The target was the carbon storage regulator of Pseudomonadaceae, a small RNA-binding protein. The site lay mostly on its beta strands, where the hydrophobic side chains of a tyrosine and a methionine accompanied a polar stretch containing a glutamate and several arginines.

Target sequence: MGYLTLSRRPGEKLRLTVAPGANLDDLVRHLTTDGVTIMCGEVSGGRVRLAIHAPAELKVLRAELMEDTSTEV

The binder was an antibody Fv, starting from these chains: VH: QVQLVESGGGVVQPGRSLRLSCAASGFTFSDFNMHWVRQAPGKGLEWVALIRDDGSKKYYSDSVKGRFTISRDNSKNTLYLQLKSLRPDDTAVYYCVGRHVDDGDGLIQHWGQGTLVTVSS VL: DIQMTQSPSSLSASIGDRVTITCRASRHIAVFLNWYQHKPGRAPKLLIYEASKLQAGVPSRFSGSGSGTDFTFTISSLQPEDFATYYCQQDGIDNKAFGGGTKVDIK

Predicted complex (target, then binder):
Amino acid sequence: MGYLTLSRRPGEKLRLTVAPGANLDDLVRHLTTDGVTIMCGEVSGGRVRLAIHAPAELKVLRAELMEDTSTEV
Amino acid sequence: QVQLVESGGGVVQPGRSLRLSCAASGFTFSDFNMHWVRQAPGKGLEWVALIRDDGSKKYYSDSVKGRFTISRDNSKNTLYLQLKSLRPDDTAVYYCVGRHVDDGDGLIQHWGQGTLVTVSS
Amino acid sequence: DIQMTQSPSSLSASIGDRVTITCRASRHIAVFLNWYQHKPGRAPKLLIYEASKLQAGVPSRFSGSGSGTDFTFTISSLQPEDFATYYCQQDGIDNKAFGGGTKVDIK
């Protein structure tokens, strides 16, 4: 569990999904105790930098992966 | 091939003004946020000021706020720093720094070699 | 403004030693921290960005870790060319403050 960084332009998306093979009880516990933190960083060149701290049971996907079947768990 | 060349440094008396320039070549200047960073003799690096790629926002360290003005001319590929009301503790090597606005597969950053400003009576 | 506290201010080490430098931010900056190497007569060189990501062309003996307010920079096996002053810099918000620097002298 650590920070993931990415940049987004207006209209771009990110998606949080359950990681393949994740223990769901652990996910609920970690969400209840720590949650998910998203920090906005510098805005430059039409982009915002994001730092995301999420439980290892969550997977963060960029907008270019939004066409994924979402059946990957 | 990528170059940032600072100029305009020199020796001046306290209370006087200087204007520093930084000429850019070998890259697309308008894709970069531009910074000034300085280092006083025997001291560490100090960030001084930032201007966004389009000139829309400017930011200053507290040590220079109200005395220094950052500006840029994208048609001439040039960054400027106007130093007013100079003090002896403004004595430093001043570096021109470019940081690409798009952070795709890494951080693209260019540094000049610096220009010396000496403020002494 | 965010203040960066870097330690130690100087150290001496032998070739082959593991060198560790720390940096503390006065407020949470996630992973938006850079590490630089600065040698006399040269412009500073970026080694690490986003706390732990190695810049292209930088040897793998350099590494960084940490998040939030506490960060660590490590040289796994000190080489003769590594004597320099090293700086951290926060890169998450507008005042891009540097740490005070760490001078690394080789015995």

Binder residues carry H: or L: for the heavy or light chain and target residues have no prefix, with numbering running sequentially along each chain rather than by an antibody scheme. Every structure and every effect on binding described here was computed, not measured.

At the start, CDR-L1 lay against Y3, with L:F32 reaching across T5, R49 and A51. The target's R49 formed salt bridges with H:D103, L:E50 and L:D91, while E42 paired with H:R99 and L:K96. Each round was judged against the incumbent, the best design up to that point.

The first round tried L:A30V in CDR-L1, and predicted affinity decreased. The alanine had rested against Y3, whereas with valine the complex could not be modelled with confidence. A side chain that branches so near the backbone may have needed more room than was available.

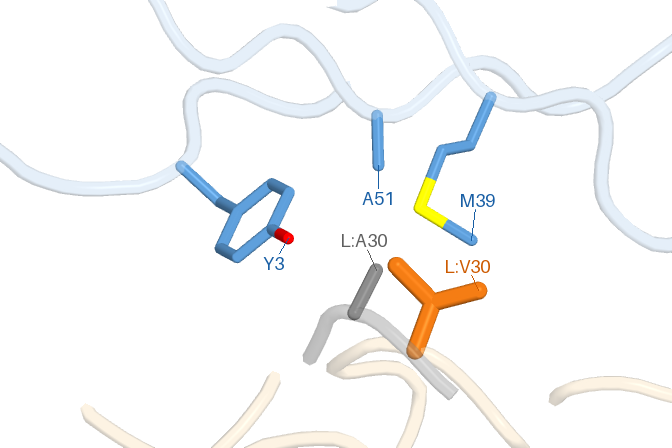
L:A30V beside Y3, M39 and A51, with the old side chain in gray, the new one in orange and target residues in blue. Only one of the repeated predictions is pictured each time, with dashes for its possible hydrogen bonds; some don't hold up in repeat predictions, and the text doesn't count them.

Round two combined H:F32Y in CDR-H1 with L:V31P in CDR-L1, a pair predicted to be harmful. H:F32 had made no consistent contact, L:V31 had packed against Y3, and the variant had no reliable pose. Proline could have distorted the loop, though the two swaps were not separated.

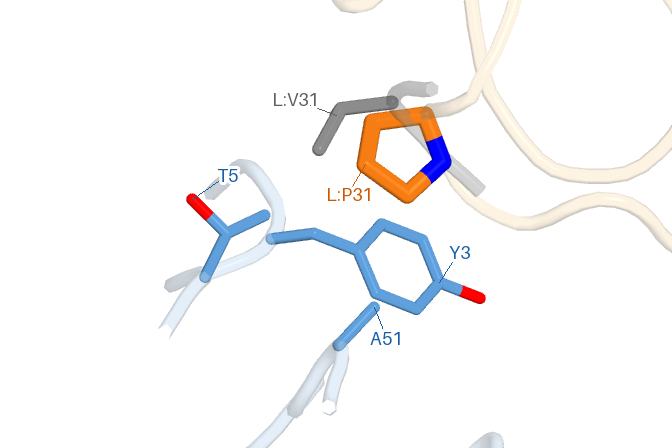
L:V31P with Y3, T5 and A51.

With H:L50I in CDR-H2 and L:F32I in CDR-L1, the modelled interface deteriorated in round three. H:L50 had only grazed E42, while the L:F32 ring had covered T5, R49 and A51. No dependable placement emerged. Losing that flat ring seemed the likelier cause, but the heavy-chain swap may have contributed.

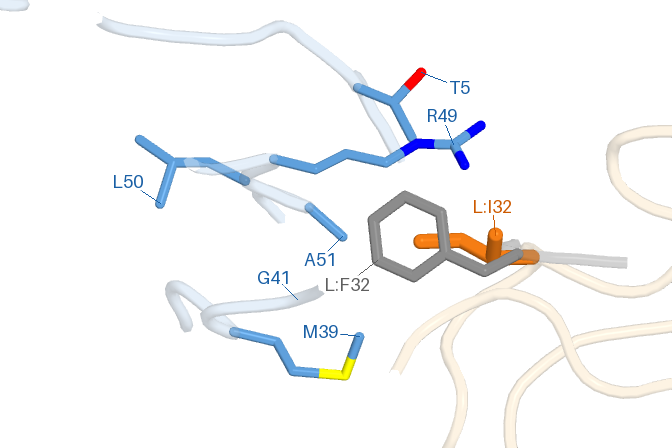
L:F32I among T5, M39, G41, R49, L50 and A51.

Round four's H:V101I, in CDR-H3, was predicted to be harmless. Valine had packed on S44 and G45, and isoleucine merely brushed S44. The H:D102 salt bridge to R47 and the L:K53 hydrogen bond to T5 also disappeared, apparently at little net cost. The starting design remained the incumbent.

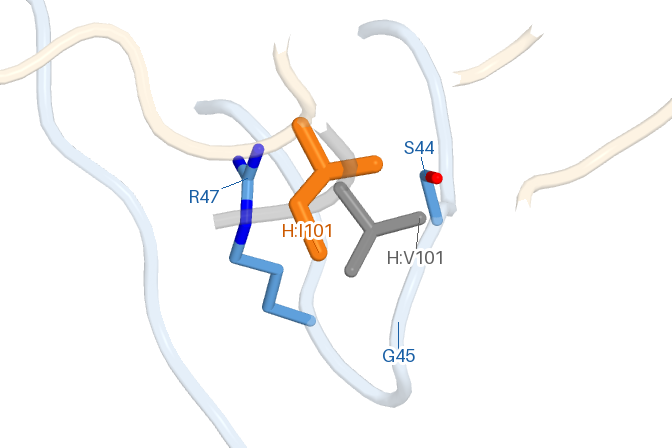
H:V101I near S44, G45 and R47.

Predicted affinity decreased in round five, which paired H:D53S in CDR-H2 with L:F32L. The aspartate had been at the fringe of G45, and the phenylalanine had supplied broad packing. Leucine kept the hydrophobic character without the flat face, but with two changes and no credible pose, the cause stayed open.

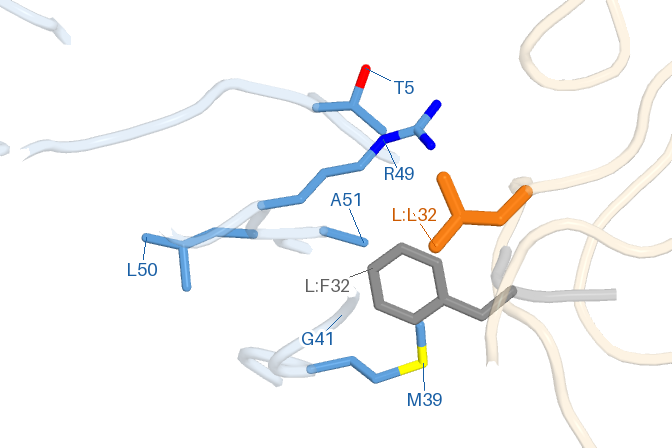
L:F32L with T5, M39, G41, R49, L50 and A51.

Round six brought H:R52N in CDR-H2 and L:G92A in CDR-L3, and the modelled interface improved. The arginine's hydrogen bond to the V43 backbone was lost, and asparagine found no lasting replacement. L:A92 retained glycine's backbone-to-backbone hydrogen bond with E42, while L:A30 gained packing on M39. Alanine may have steadied the loop, or removing a positive charge may have suited this arginine-rich site. Neither swap could be credited alone, and both entered the incumbent.

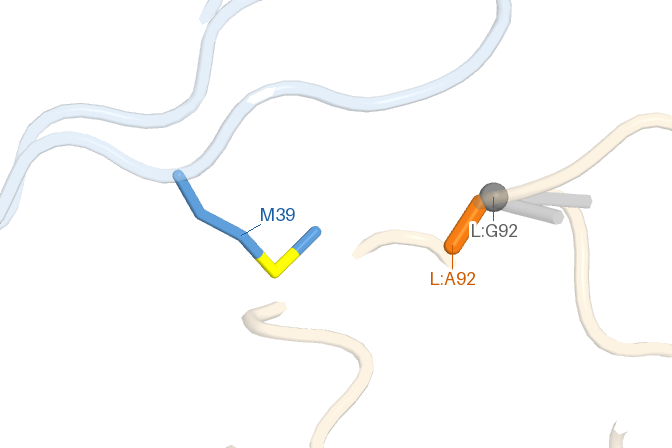
L:G92A next to M39.

In round seven, L:F32G together with L:D91E in CDR-L3 was predicted to be very harmful. The ring had by now been packing on M39 as well as T5, R49 and A51, and L:D91 had bridged to R49 while lying near the like charge of E42. The variant could not be placed reliably. Glycine presumably left a cavity, and the longer acid may have worsened the repulsion.

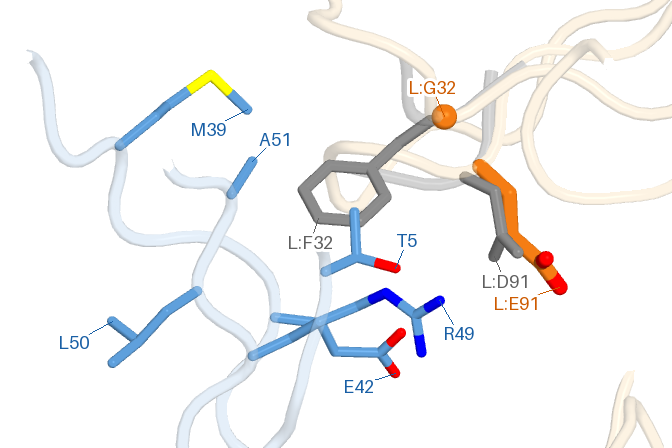
L:F32G and L:D91E with T5, M39, E42, R49, L50 and A51.

Round eight joined H:V101I to L:H28Y in CDR-L1, and predicted affinity increased. Histidine had packed on Y3; tyrosine hydrogen-bonded to it and packed on M39, which L:A30 ceased to do. A larger ring with a hydroxyl plausibly suited this partly polar, partly hydrophobic patch. At H:101, a glancing contact with R47 spread to S44 and G45 but stayed light. Both swaps were carried forward.

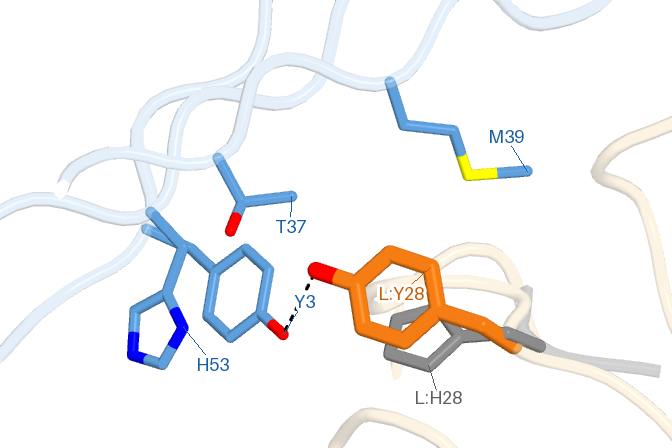
L:H28Y with Y3, T37, M39 and H53.

The reversion H:I101V in round nine left predicted affinity essentially unchanged. Valine skimmed only S44, and H:D103 picked up a hydrogen bond to S7. Because the design fared as well without the isoleucine, the previous gain could be attributed mainly to L:H28Y. The incumbent kept H:I101.

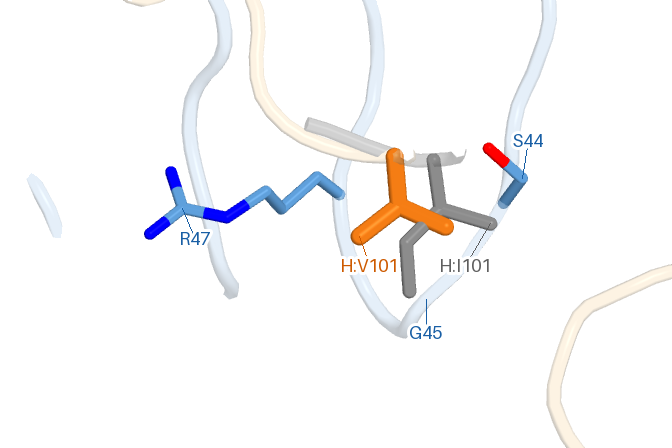
H:I101V beside S44, G45 and R47.

The modelled interface deteriorated sharply under round ten's L:V31Y and L:F32I. These CDR-L1 neighbours had together covered Y3, T5, M39, R49 and A51, and the variant had no trustworthy pose. Adding bulk at one position while removing the ring at the next probably spoiled the loop's fit, in proportions that remained unknown.

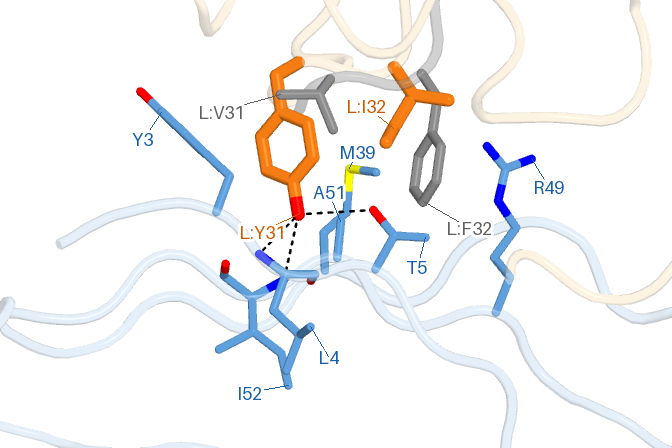
L:V31Y and L:F32I with Y3, L4, T5, M39, R49, A51 and I52.

Round eleven tested L:F32L alone, and it was predicted to be harmful. Leucine still packed on M39 and R49 but no longer on T5 or A51. New contacts from H:D103 to L6 and S7, and from L:A30 to M39, did not compensate. This was the clearest evidence for the ring, whose flat face could span the strands and lie along an arginine as leucine apparently could not.

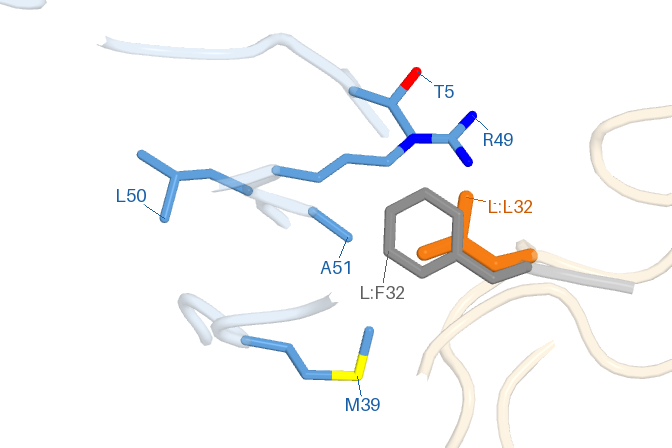
L:F32L against T5, M39, R49, L50 and A51.

For L:I29F, in round twelve, predicted affinity decreased steeply. The isoleucine had scarcely reached M39, and no confident complex was obtained with phenylalanine, so direct contacts did not explain the loss. This CDR-L1 position usually points inward to support the loop, and a ring there may have displaced its neighbours.

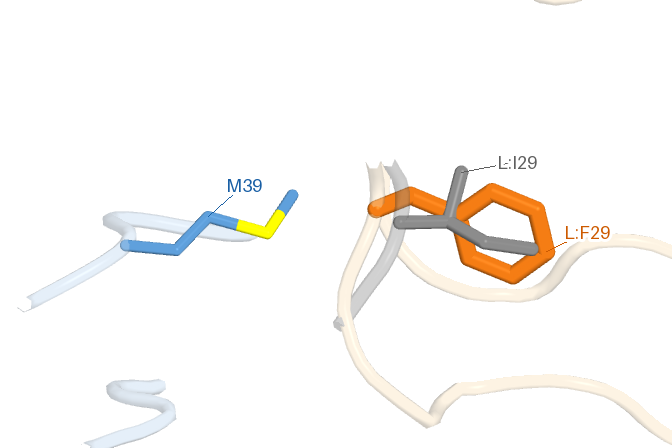
L:I29F near M39.

Round thirteen made L:D94N in CDR-L3, which was predicted to be harmless. The aspartate had no persistent contact, the asparagine just touched E42, and H:D103 gained a hydrogen bond to S7. Charge seemed to matter little at this peripheral position, and the swap was not kept.

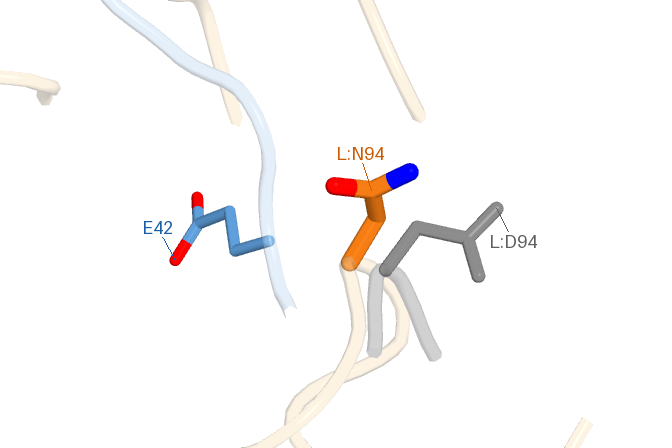
L:D94N near E42.

H:N33H in CDR-H1 and L:A92V came together in round fourteen, and the modelled interface deteriorated badly. H:N33 had hydrogen-bonded to E42 and S44, and the L:A92 backbone to E42. No convincing pose remained. Both replacements were bulkier, and either might have prevented the close approach that those bonds required.

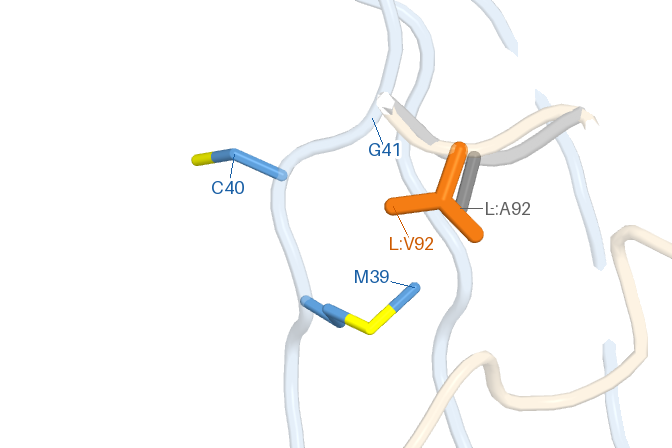
L:A92V with M39, C40 and G41.

Round fifteen's L:A30I was predicted to be strongly harmful. Alanine had again been packed against Y3, and the isoleucine variant could not be positioned with any certainty. As with valine earlier, crowding was the natural inference.

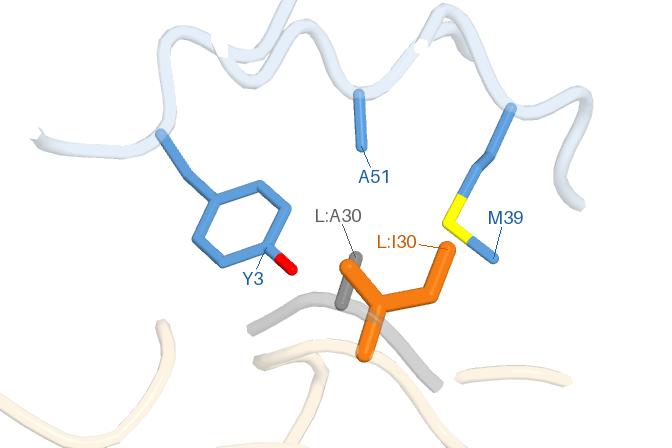
L:A30I with Y3, M39 and A51.

In round sixteen, L:A30V was tried on the current incumbent, and predicted affinity decreased greatly. The alanine's contact with Y3 once more gave way to an unresolved pose. With the same direction of effect in two backgrounds, this position appeared to have room for a methyl group but not for a branched side chain.

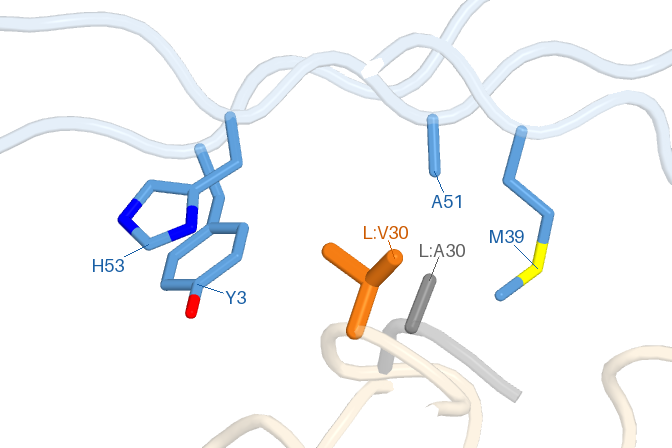
L:A30V with Y3, M39, A51 and H53.

Round seventeen introduced H:G106E in CDR-H3, and the modelled interface improved substantially. Neither glycine nor glutamate held a steady contact with the target, so the effect seemed indirect. H:D31 gained a backbone hydrogen bond to S44, H:N33 exchanged its bond to S44 for one to the V43 backbone, and H:R99 packed on E42 and was no longer close to the like charge of R49. L:F32 lost its packing on T5. Replacing glycine may have restricted the loop to a better shape, and the added negative charge may have complemented the basic surface. This design became the incumbent.

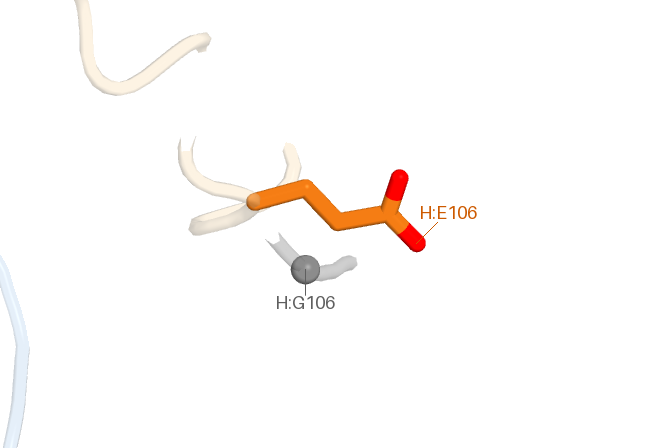
H:G106E, with no target residue close enough to be drawn.

Round eighteen paired L:F32W with L:E50P in CDR-L2, and the combination was predicted to be very harmful. Tryptophan kept the ring's contacts with M39, G41, R49 and A51 and added T5 and L50. Proline, however, only grazed T5, where glutamate had packed, hydrogen-bonded and also formed a salt bridge to R49. The H:D31 bond to S44, H:R99 packing on E42 and an H:I101 backbone bond to R47 were lost too. Removing the glutamate was a plausible cause, although tryptophan could also have wedged the chains apart.

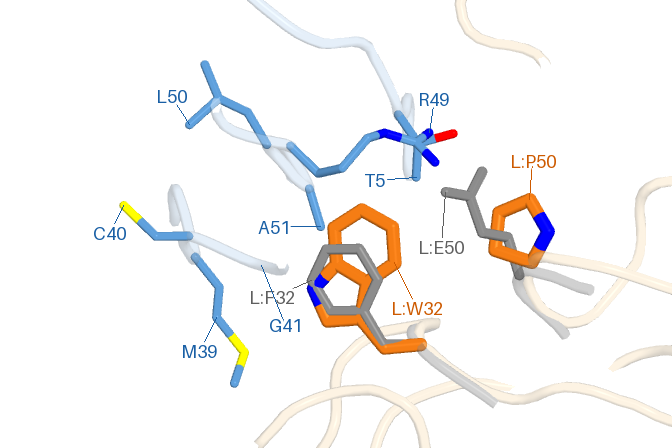
L:F32W and L:E50P with T5, M39, C40, G41, R49, L50 and A51.

The best design overall was that of round seventeen, carrying H:R52N, H:V101I, H:G106E, L:H28Y and L:G92A. Its modelled interface was confident and far better than that of the start.

Final sequence: VH: QVQLVESGGGVVQPGRSLRLSCAASGFTFSDFNMHWVRQAPGKGLEWVALINDDGSKKYYSDSVKGRFTISRDNSKNTLYLQLKSLRPDDTAVYYCVGRHIDDGDELIQHWGQGTLVTVSS VL: DIQMTQSPSSLSASIGDRVTITCRASRYIAVFLNWYQHKPGRAPKLLIYEASKLQAGVPSRFSGSGSGTDFTFTISSLQPEDFATYYCQQDAIDNKAFGGGTKVDIK

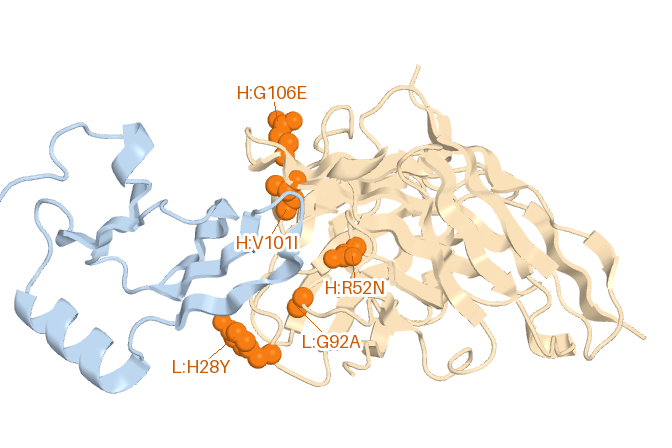
The whole final complex, with the target in pale blue, the binder in pale orange and the side chains that differ from the start as orange spheres.

Taken together, the predictions favored a closely fitted CDR-L1 over Y3, M39 and A51: tyrosine at L:28, a small alanine at L:30, phenylalanine at L:32, and the original isoleucine and valine at L:29 and L:31. Around that patch, the best model matched charges. L:E50 and H:D105 engaged R49, H:D105 also reached R62, and H:D103 paired with R9 and R47, while H:R99, L:K96 and H:N33 held E42. Most of those pairings were never tested singly. Glutamate was favored over glycine at H:106 despite making no steady contact, whereas H:101 accepted valine or isoleucine and L:94 aspartate or asparagine. The predictions argued against extra bulk at L:29 or L:30 and against trading the L:32 ring for an aliphatic side chain. Less firmly, since the evidence came from paired swaps, they also disfavored proline at L:31 or L:50 and larger residues at H:33 or L:92.